The binder covers a largely hydrophobic helical face of an AraC/XylS-type helix-turn-helix protein, along with neighbouring loops and a stretch toward the C-terminus.

Target: MSRLFSGETGLSVRRWRRQMHVVVALPMLAGGKTVQAIADELGYDSAGAFVTMFRKTVGAPPKRFLAERSTRLRGPSLSAGNPSGTAR

Starting design, a 93-residue minibinder: QLLFVSLIFNFPYTEDEALDFIEEFERQKKRFARSSSDFRFSFKIYESDDGDYRIRLYVRGFELEVNLKKNSKGRYTIEVVLEKISPEEFRAQ

Folding the sequences together gives this model.
């Protein structure tokens, strides 16, 4: 019986989970929830851990990411999760 | 007045990975709804005949749309759009 999730994609599952957490966090951030509250709801050990995950996934910390995109006009699209990925 | 955020996750996913994403998102919805007493949620997932999936979520005057789009090679990319919507449109949800 297979116990492997998508073969050798343990890293794929973690990347995919991070992307989902970013997606769920966006309306909470835009709606004014604190980073600490969002981290708690998503099960992160700290606000810092959430911020690190968010920056790693989309390339900027949560508050800067939304501030840059709250300019009343559509901003440039940002391609997140580029697999040529520089780890930072 | 328009806040628009667009993200594209270009890593190609298998169909199983796309379905797992949807299932995990459903799980997170339950946790989110429990702890967000000040928010209203309207949440819908549907599958198209082309095998695409769309998730729509409405929270505090925003529409979140997550599109899992199947490419010609049978793999999925994820496109995420967050948009602020009018109070009238939000209440209609």
């Amino acid at each position: 019986m297979s116990r492997l999730f998508s073969g050798e994609t343990g890293l794929s599952v973690r990347r995919w989970r991070r992307q989902m957490h970013v997606v769920v966090a966006l309306p909470m951030l835009a709606g004014g929830k604190t980073v600490q509250a969002i981290a708690d709801e998503l099960g992160y050990d700290s606000a810092g851990a959430f911020v690190t995950m968010f920056r790693k996934t989309v390339g900027a910390p949560p508050k800067r990411f939304l501030a840059e995109r709250s300019t009343r006009l559509r901003g440039p699209s940002l391609s997140a999760g580029n697999p040529s990925g520089t780890a930072r | 007045q328009l806040l628009f955020v667009s993200l594209i996750f270009n890593f190609p996913y298998t169909e199983d990975e796309a379905l797992d994403f949807i299932e995990e998102f459903e799980r997170q919805k339950k946790r989110f709804a429990r702890s967000s007493s000040d928010f209203r949620f309207s949440f819908k997932i549907y599958e198209s005949d082309d095998g695409d999936y769309r998730i729509r979520l409405y929270v505090r005057g925003f529409e979140l749309e997550v599109n899992l789009k199947k490419n010609s090679k049978g793999r999925y990319t994820i496109e995420v759009v967050l948009e602020k919507i009018s109070p009238e449109e939000f209440r209609a949800q």

Every structure and binding effect here is computed, not measured. Swaps are always in the binder, and the residues they touch are the target's. Each mutant is built on the running best and compared with it.

What happens if loop phenylalanine 11 goes to tyrosine and helix phenylalanine 32 to isoleucine? They rest on Arg15 and Met28, respectively.

Result: The modelled interface improves, and this becomes the running best. Tyr11 keeps Arg15 and adds a hydrogen bond to Ser12, presumably through its hydroxyl, while Ile32 meets Val24. Either could explain the gain.

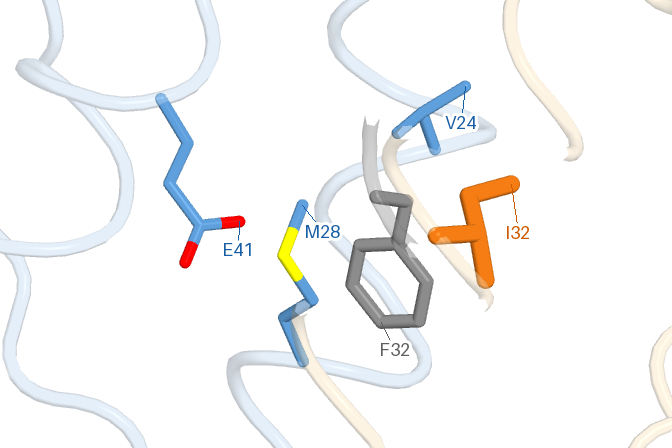
Phenylalanine 32 to isoleucine near Val24, Met28 and Glu41, with the old side chain gray, the new orange and target residues blue. Only one of the repeated predictions is pictured each time, with dashes for its possible hydrogen bonds; the text follows the consensus of the predictions, so the two can differ.

What about valine 5 to arginine, tyrosine 11 to phenylalanine and leucine 82 to proline? The valine lies on Phe65 and Arg69, the tyrosine on Ser12 and Arg15, and the leucine on Leu26 and Pro27.

Result: The mutant is far inferior by the score, with no reliable placement. Arginine may be repelled by target Arg69, and proline, lacking a backbone NH, may disrupt its strand.

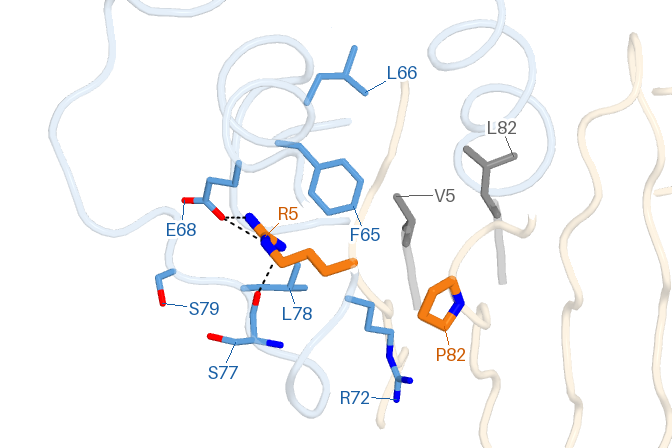
Valine 5 to arginine and leucine 82 to proline, with target Phe65, Leu66 and Glu68.

How do serine 35 to lysine and isoleucine 78 to histidine fare? The helix serine touches Lys33, and the strand isoleucine only grazes Gln19.

Result: The pair is predicted to impair binding severely, leaving the pose uncertain. Lysine may put like charges together, or polar histidine may unsettle the binder's sheet.

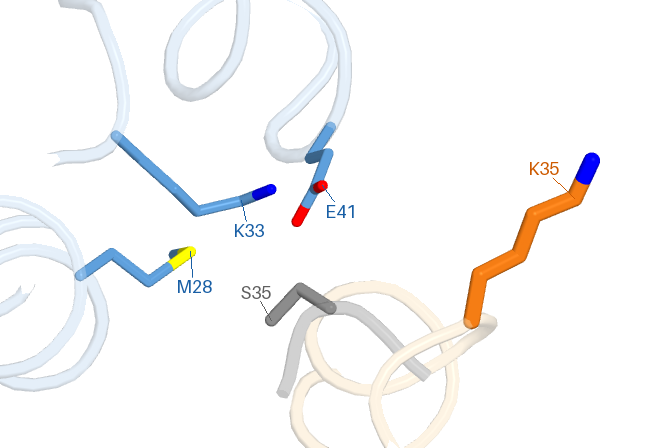
Serine 35 to lysine, overlaid on the earlier pose near Met28, Lys33 and Glu41.

Suppose we take serine 35 to isoleucine and loop arginine 60 to leucine, where the old residues touch Lys33 and Gly31?

Result: The modelled interaction is about unchanged, so neither is kept. Ile35 reaches Met28 and Glu41 and hydrogen-bonds to Lys33 through its backbone, while Leu60 moves to Lys33. New contacts need not bring a net gain.

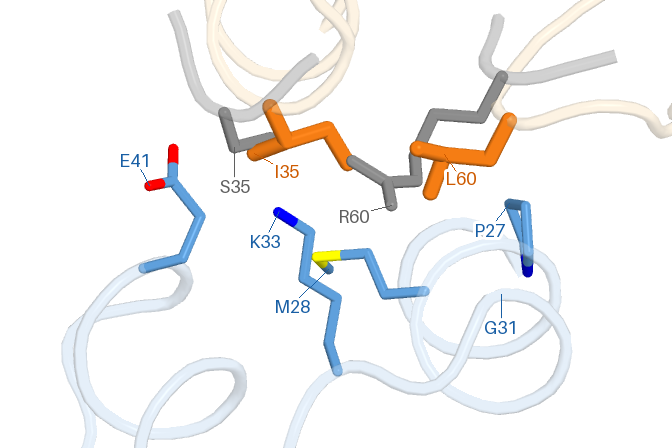
Serine 35 to isoleucine and arginine 60 to leucine near Met28, Gly31 and Lys33.

What follows from glutamate 24 to leucine, serine 35 to tryptophan and phenylalanine 62 to leucine? The glutamate sits against Trp16 and Met20, the serine against Lys33, and the phenylalanine against Ala30.

Result: The modelled interaction gets stronger, and all three are carried forward. Leu24 keeps the same partners, Trp35 spans Pro27, Met28, Gly31 and Lys33, and Leu62 adds Pro27. Removing charge from a greasy patch and covering more surface are both plausible causes.

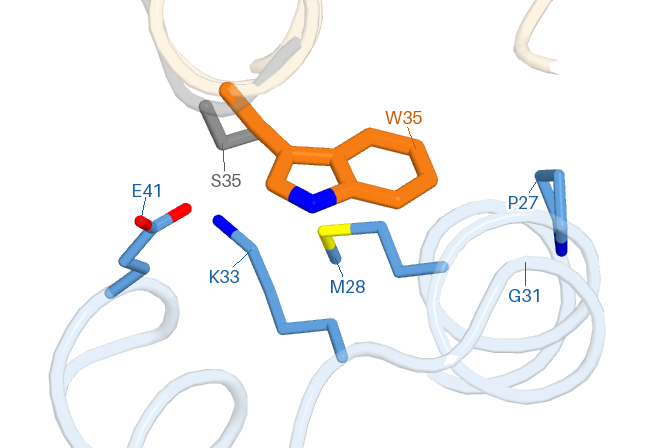
Serine 35 to tryptophan beside Pro27, Met28, Gly31 and Lys33.

Where do tyrosine 13 to leucine, phenylalanine 21 to glutamate and glutamine 28 to phenylalanine lead? The tyrosine touches Trp16 and hydrogen-bonds to Gln19. The phenylalanine covers Trp16, Met20 and Val23, and the glutamine meets Met20 and Val24.

Result: The modelled interface deteriorates sharply, and no dependable pose emerges. Burying glutamate among nonpolar residues is probably costly, and leucine cannot supply tyrosine's hydrogen bond.

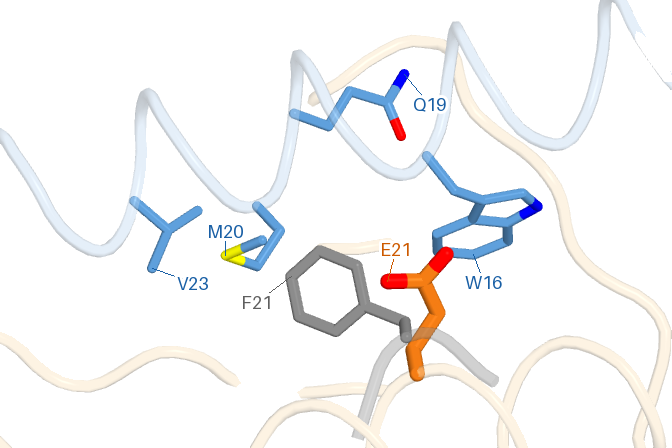
Phenylalanine 21 to glutamate, overlaid on the earlier pose near Trp16, Met20 and Val23.

And valine 5 to glycine with glutamine 28 to phenylalanine? The valine contacts Phe65 and Arg69, the glutamine Met20 and Val24.

Result: This is expected to reduce affinity greatly. The binder shifts, Gly5 makes no lasting contact, and Phe28 retains only Met20. Glycine may loosen the strand, or the ring may be too bulky.

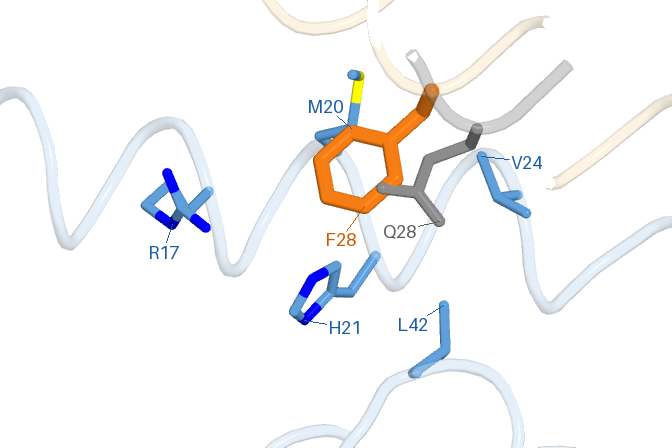
Glutamine 28 to phenylalanine near Met20, His21 and Val24.

What do glutamate 17 to phenylalanine, leucine 57 to glutamine and leucine 64 to valine do? The glutamate brushes Ser12 and Trp16. Both strand leucines reach Pro27, the first only lightly.

Result: By the score this mutant is much inferior, and its position is unresolved. A polar or shorter side chain may weaken packing around target Pro27, though the new ring could also be responsible.

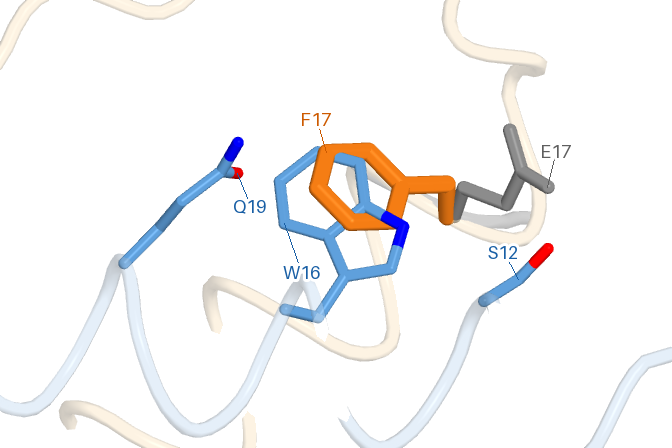
Glutamate 17 to phenylalanine, overlaid on the earlier pose near Ser12, Trp16 and Gln19.

How about serine 6 to glutamate and phenylalanine 90 to tyrosine? Neither the strand serine nor the phenylalanine, in the last helix, consistently touches the target.

Result: The swaps are predicted to improve binding and join the running best. Neither new residue makes steady contact. Binder Arg60 gains Gly31 while contacts with Val24 and Pro27 slip elsewhere, so the contacts offer no clear explanation.

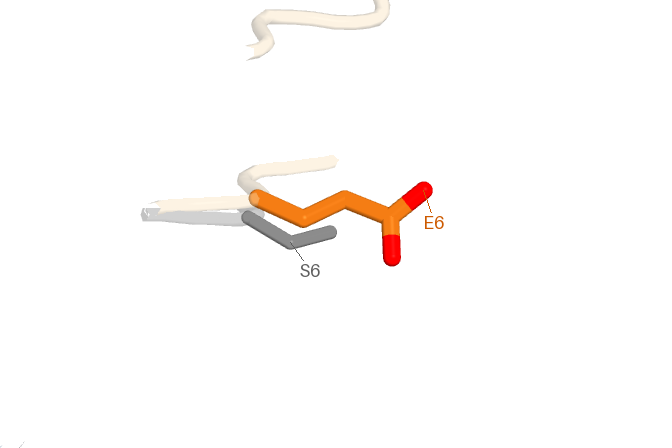
Serine 6 to glutamate, with no target residue close enough to draw.

What comes of phenylalanine 9 to histidine and glutamate 17 to aspartate? The strand phenylalanine lies on Gln19 and Val23, the glutamate on Trp16.

Result: The modelled interaction gets much weaker. Asp17 keeps Trp16, but His9 merely skims Gln19, and the shifted binder loses its backbone hydrogen bonds to Arg69 and Thr71. A nonpolar ring at position 9 may help hold the first strand in place.

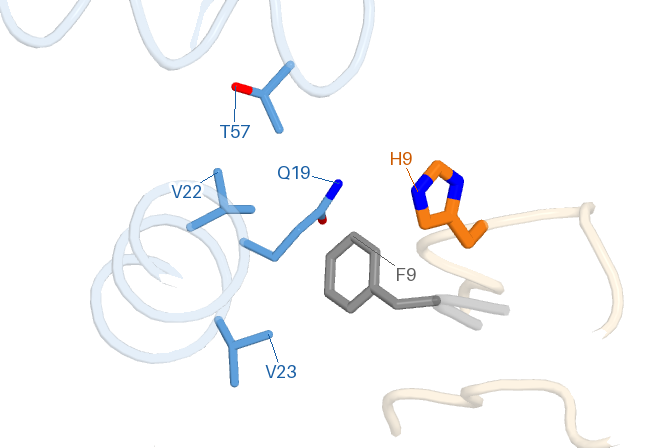
Phenylalanine 9 to histidine near Gln19, Val22 and Val23.

What if leucine 2 goes to glycine and valine 66 to leucine? The loop leucine touches Thr71 and shares a backbone hydrogen bond with it, while the strand valine hardly reaches Val23.

Result: Predicted binding holds about level, and the running best stays. Gly2 preserves the hydrogen bond, which needs no side chain, and Leu66 settles against Val23.

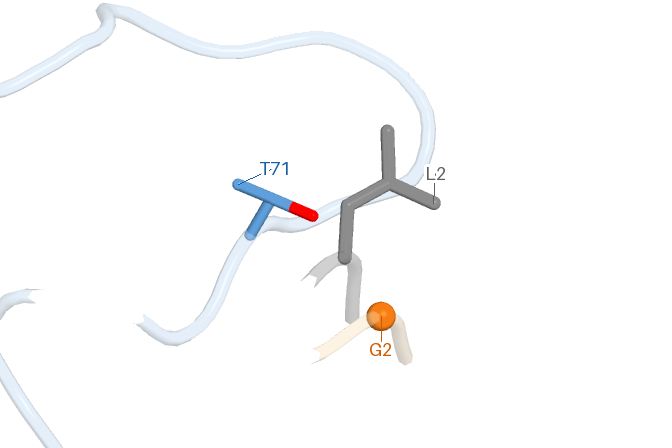
Leucine 2 to glycine beside Thr71.

How does the helix take leucine 24 to phenylalanine, arginine 31 to isoleucine and tryptophan 35 to histidine? The leucine contacts Met20 and Val24, the arginine Glu41, and the tryptophan Met28, Gly31 and Lys33.

Result: A large drop in affinity is expected, and the binder moves. Phe24 loses Val24 and His35 disengages, although Ile31 keeps Glu41 and adds Met28 and a backbone hydrogen bond to Lys33. Histidine may be too small and polar to replace tryptophan.

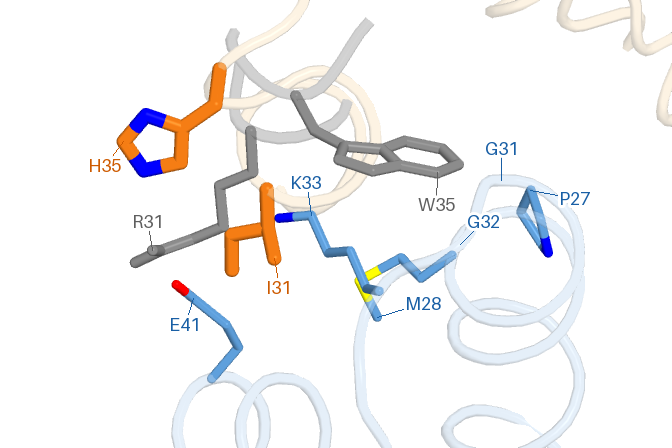
Tryptophan 35 to histidine and arginine 31 to isoleucine near Met28, Lys33 and Glu41.

What about phenylalanine 9 to valine with tyrosine 11 to phenylalanine? The first covers Gln19 and Val23, the second Arg15.

Result: The modelled interface deteriorates badly, without a trustworthy pose. The starting design docks with Phe11, so suspicion falls on valine, which may be too short to replace the ring.

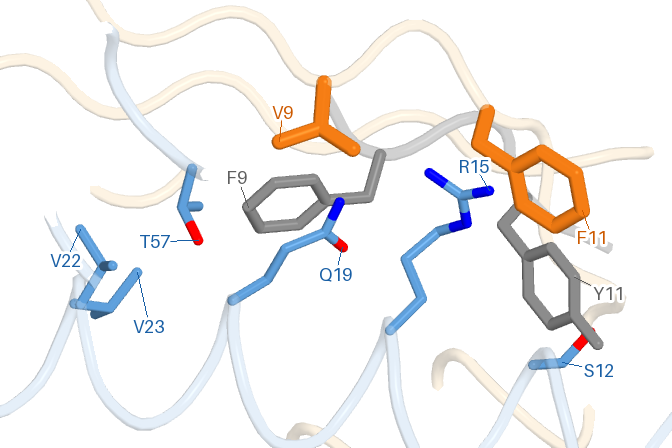
Phenylalanine 9 to valine and tyrosine 11 to phenylalanine near Arg15, Gln19 and Val23.

Now, what of phenylalanine 4 to tyrosine, tryptophan 35 to histidine and arginine 60 to proline? The phenylalanine's backbone bonds to Arg69's, and the tryptophan covers Met28, Gly31 and Lys33. The arginine touches Gly31 and hydrogen-bonds to its backbone.

Result: These are predicted to impair binding heavily. Tyr4 just brushes Arg69, His35 just brushes Gly31, and Pro60 loses contact. The grip around target Gly31 probably suffers from the last two together.

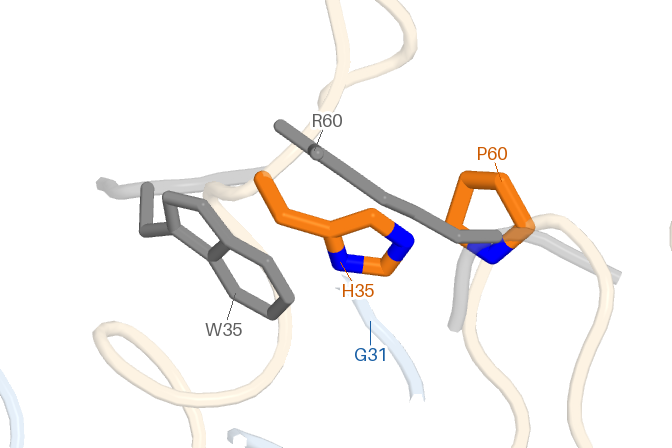
Tryptophan 35 to histidine and arginine 60 to proline near Gly31, with the old binder overlaid on the new pose.

How do leucine 2 to asparagine, phenylalanine 4 to tyrosine and glutamate 47 to arginine compare? The first two make backbone hydrogen bonds to Thr71 and Arg69, the leucine also resting on Thr71. The strand glutamate has no stable partner on the target.

Result: This mutant is superior by the score and becomes the running best. Both hydrogen bonds persist and Arg47 makes no steady contact, leaving the gain unexplained. Tyr4 alone seems unlikely to account for the previous mutant's loss.

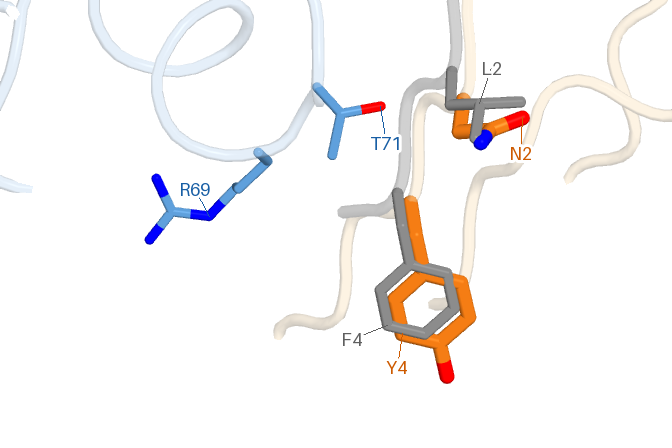
Leucine 2 to asparagine and phenylalanine 4 to tyrosine beside Arg69 and Thr71.

What happens with tryptophan 35 to arginine, leucine 62 to asparagine and lysine 84 to serine? The tryptophan covers Met28, Gly31 and Lys33, the leucine Pro27 and Ala30, and the lysine nothing consistently.

Result: The modelled interaction gets far weaker. Arg35 and Ser84 make no steady contact, and Asn62 scarcely reaches Ala30. Polar replacements probably suit this nonpolar patch poorly.

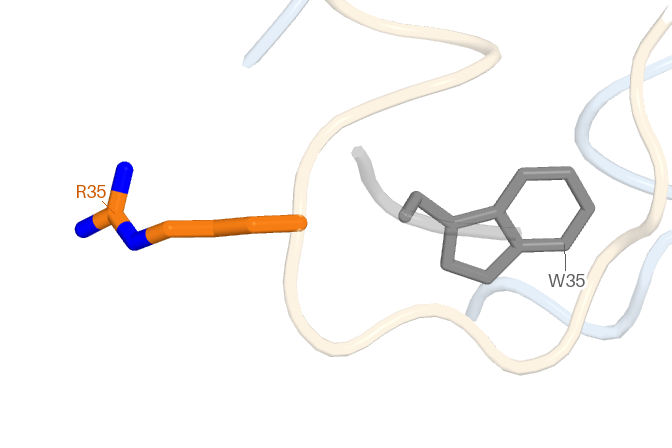
Tryptophan 35 to arginine, with the old binder overlaid on the new pose and no target residue close enough to draw.

The overall best carries Asn2, Tyr4, Glu6, Tyr11, Leu24, Ile32, Trp35, Arg47, Leu62 and Tyr90. It is far superior to the start by the score, and its interface is confidently predicted.

Final design: QNLYVELIFNYPYTEDEALDFIELFERQKKRIARWSSDFRFSFKIYRSDDGDYRIRLYVRGLELEVNLKKNSKGRYTIEVVLEKISPEEYRAQ

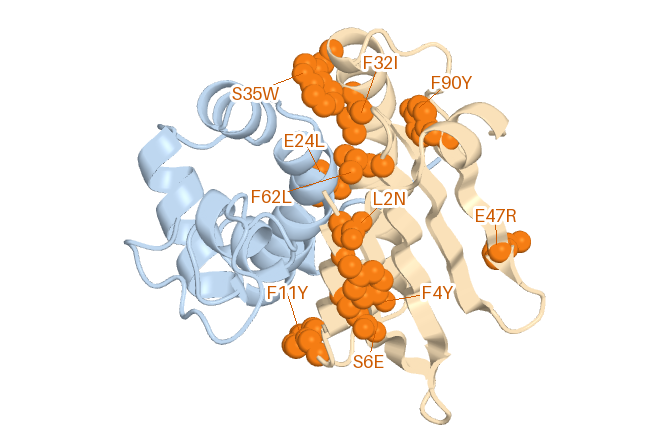
The final complex, with the target pale blue, the binder pale orange and changed side chains as orange spheres.

So what does this target want? The predictions favor nonpolar cover along its helix: binder Phe9, Phe21, Leu24 and Phe25 over Gln19, Met20, Val23 and Val24, and binder leucines 57, 62, 64 and 82 around Pro27. At one end, binder Tyr11 and Tyr13 meet Trp16, with Tyr13 hydrogen-bonding to Gln19. At the other, broad binder Trp35 covers Met28, Gly31 and Lys33. Binder Val5 and Leu7 supply aliphatic contact with Phe65, while positions 2 and 4 bond to Thr71 and Arg69 through the backbone and tolerate some side-chain variation.

The predictions disfavor charged or polar residues in the hydrophobic patches, smaller residues at binder positions 5 and 9, histidine or positive charge at 35, and proline at 60 or 82. Because every mutant combines swaps, each of these preferences remains an inference.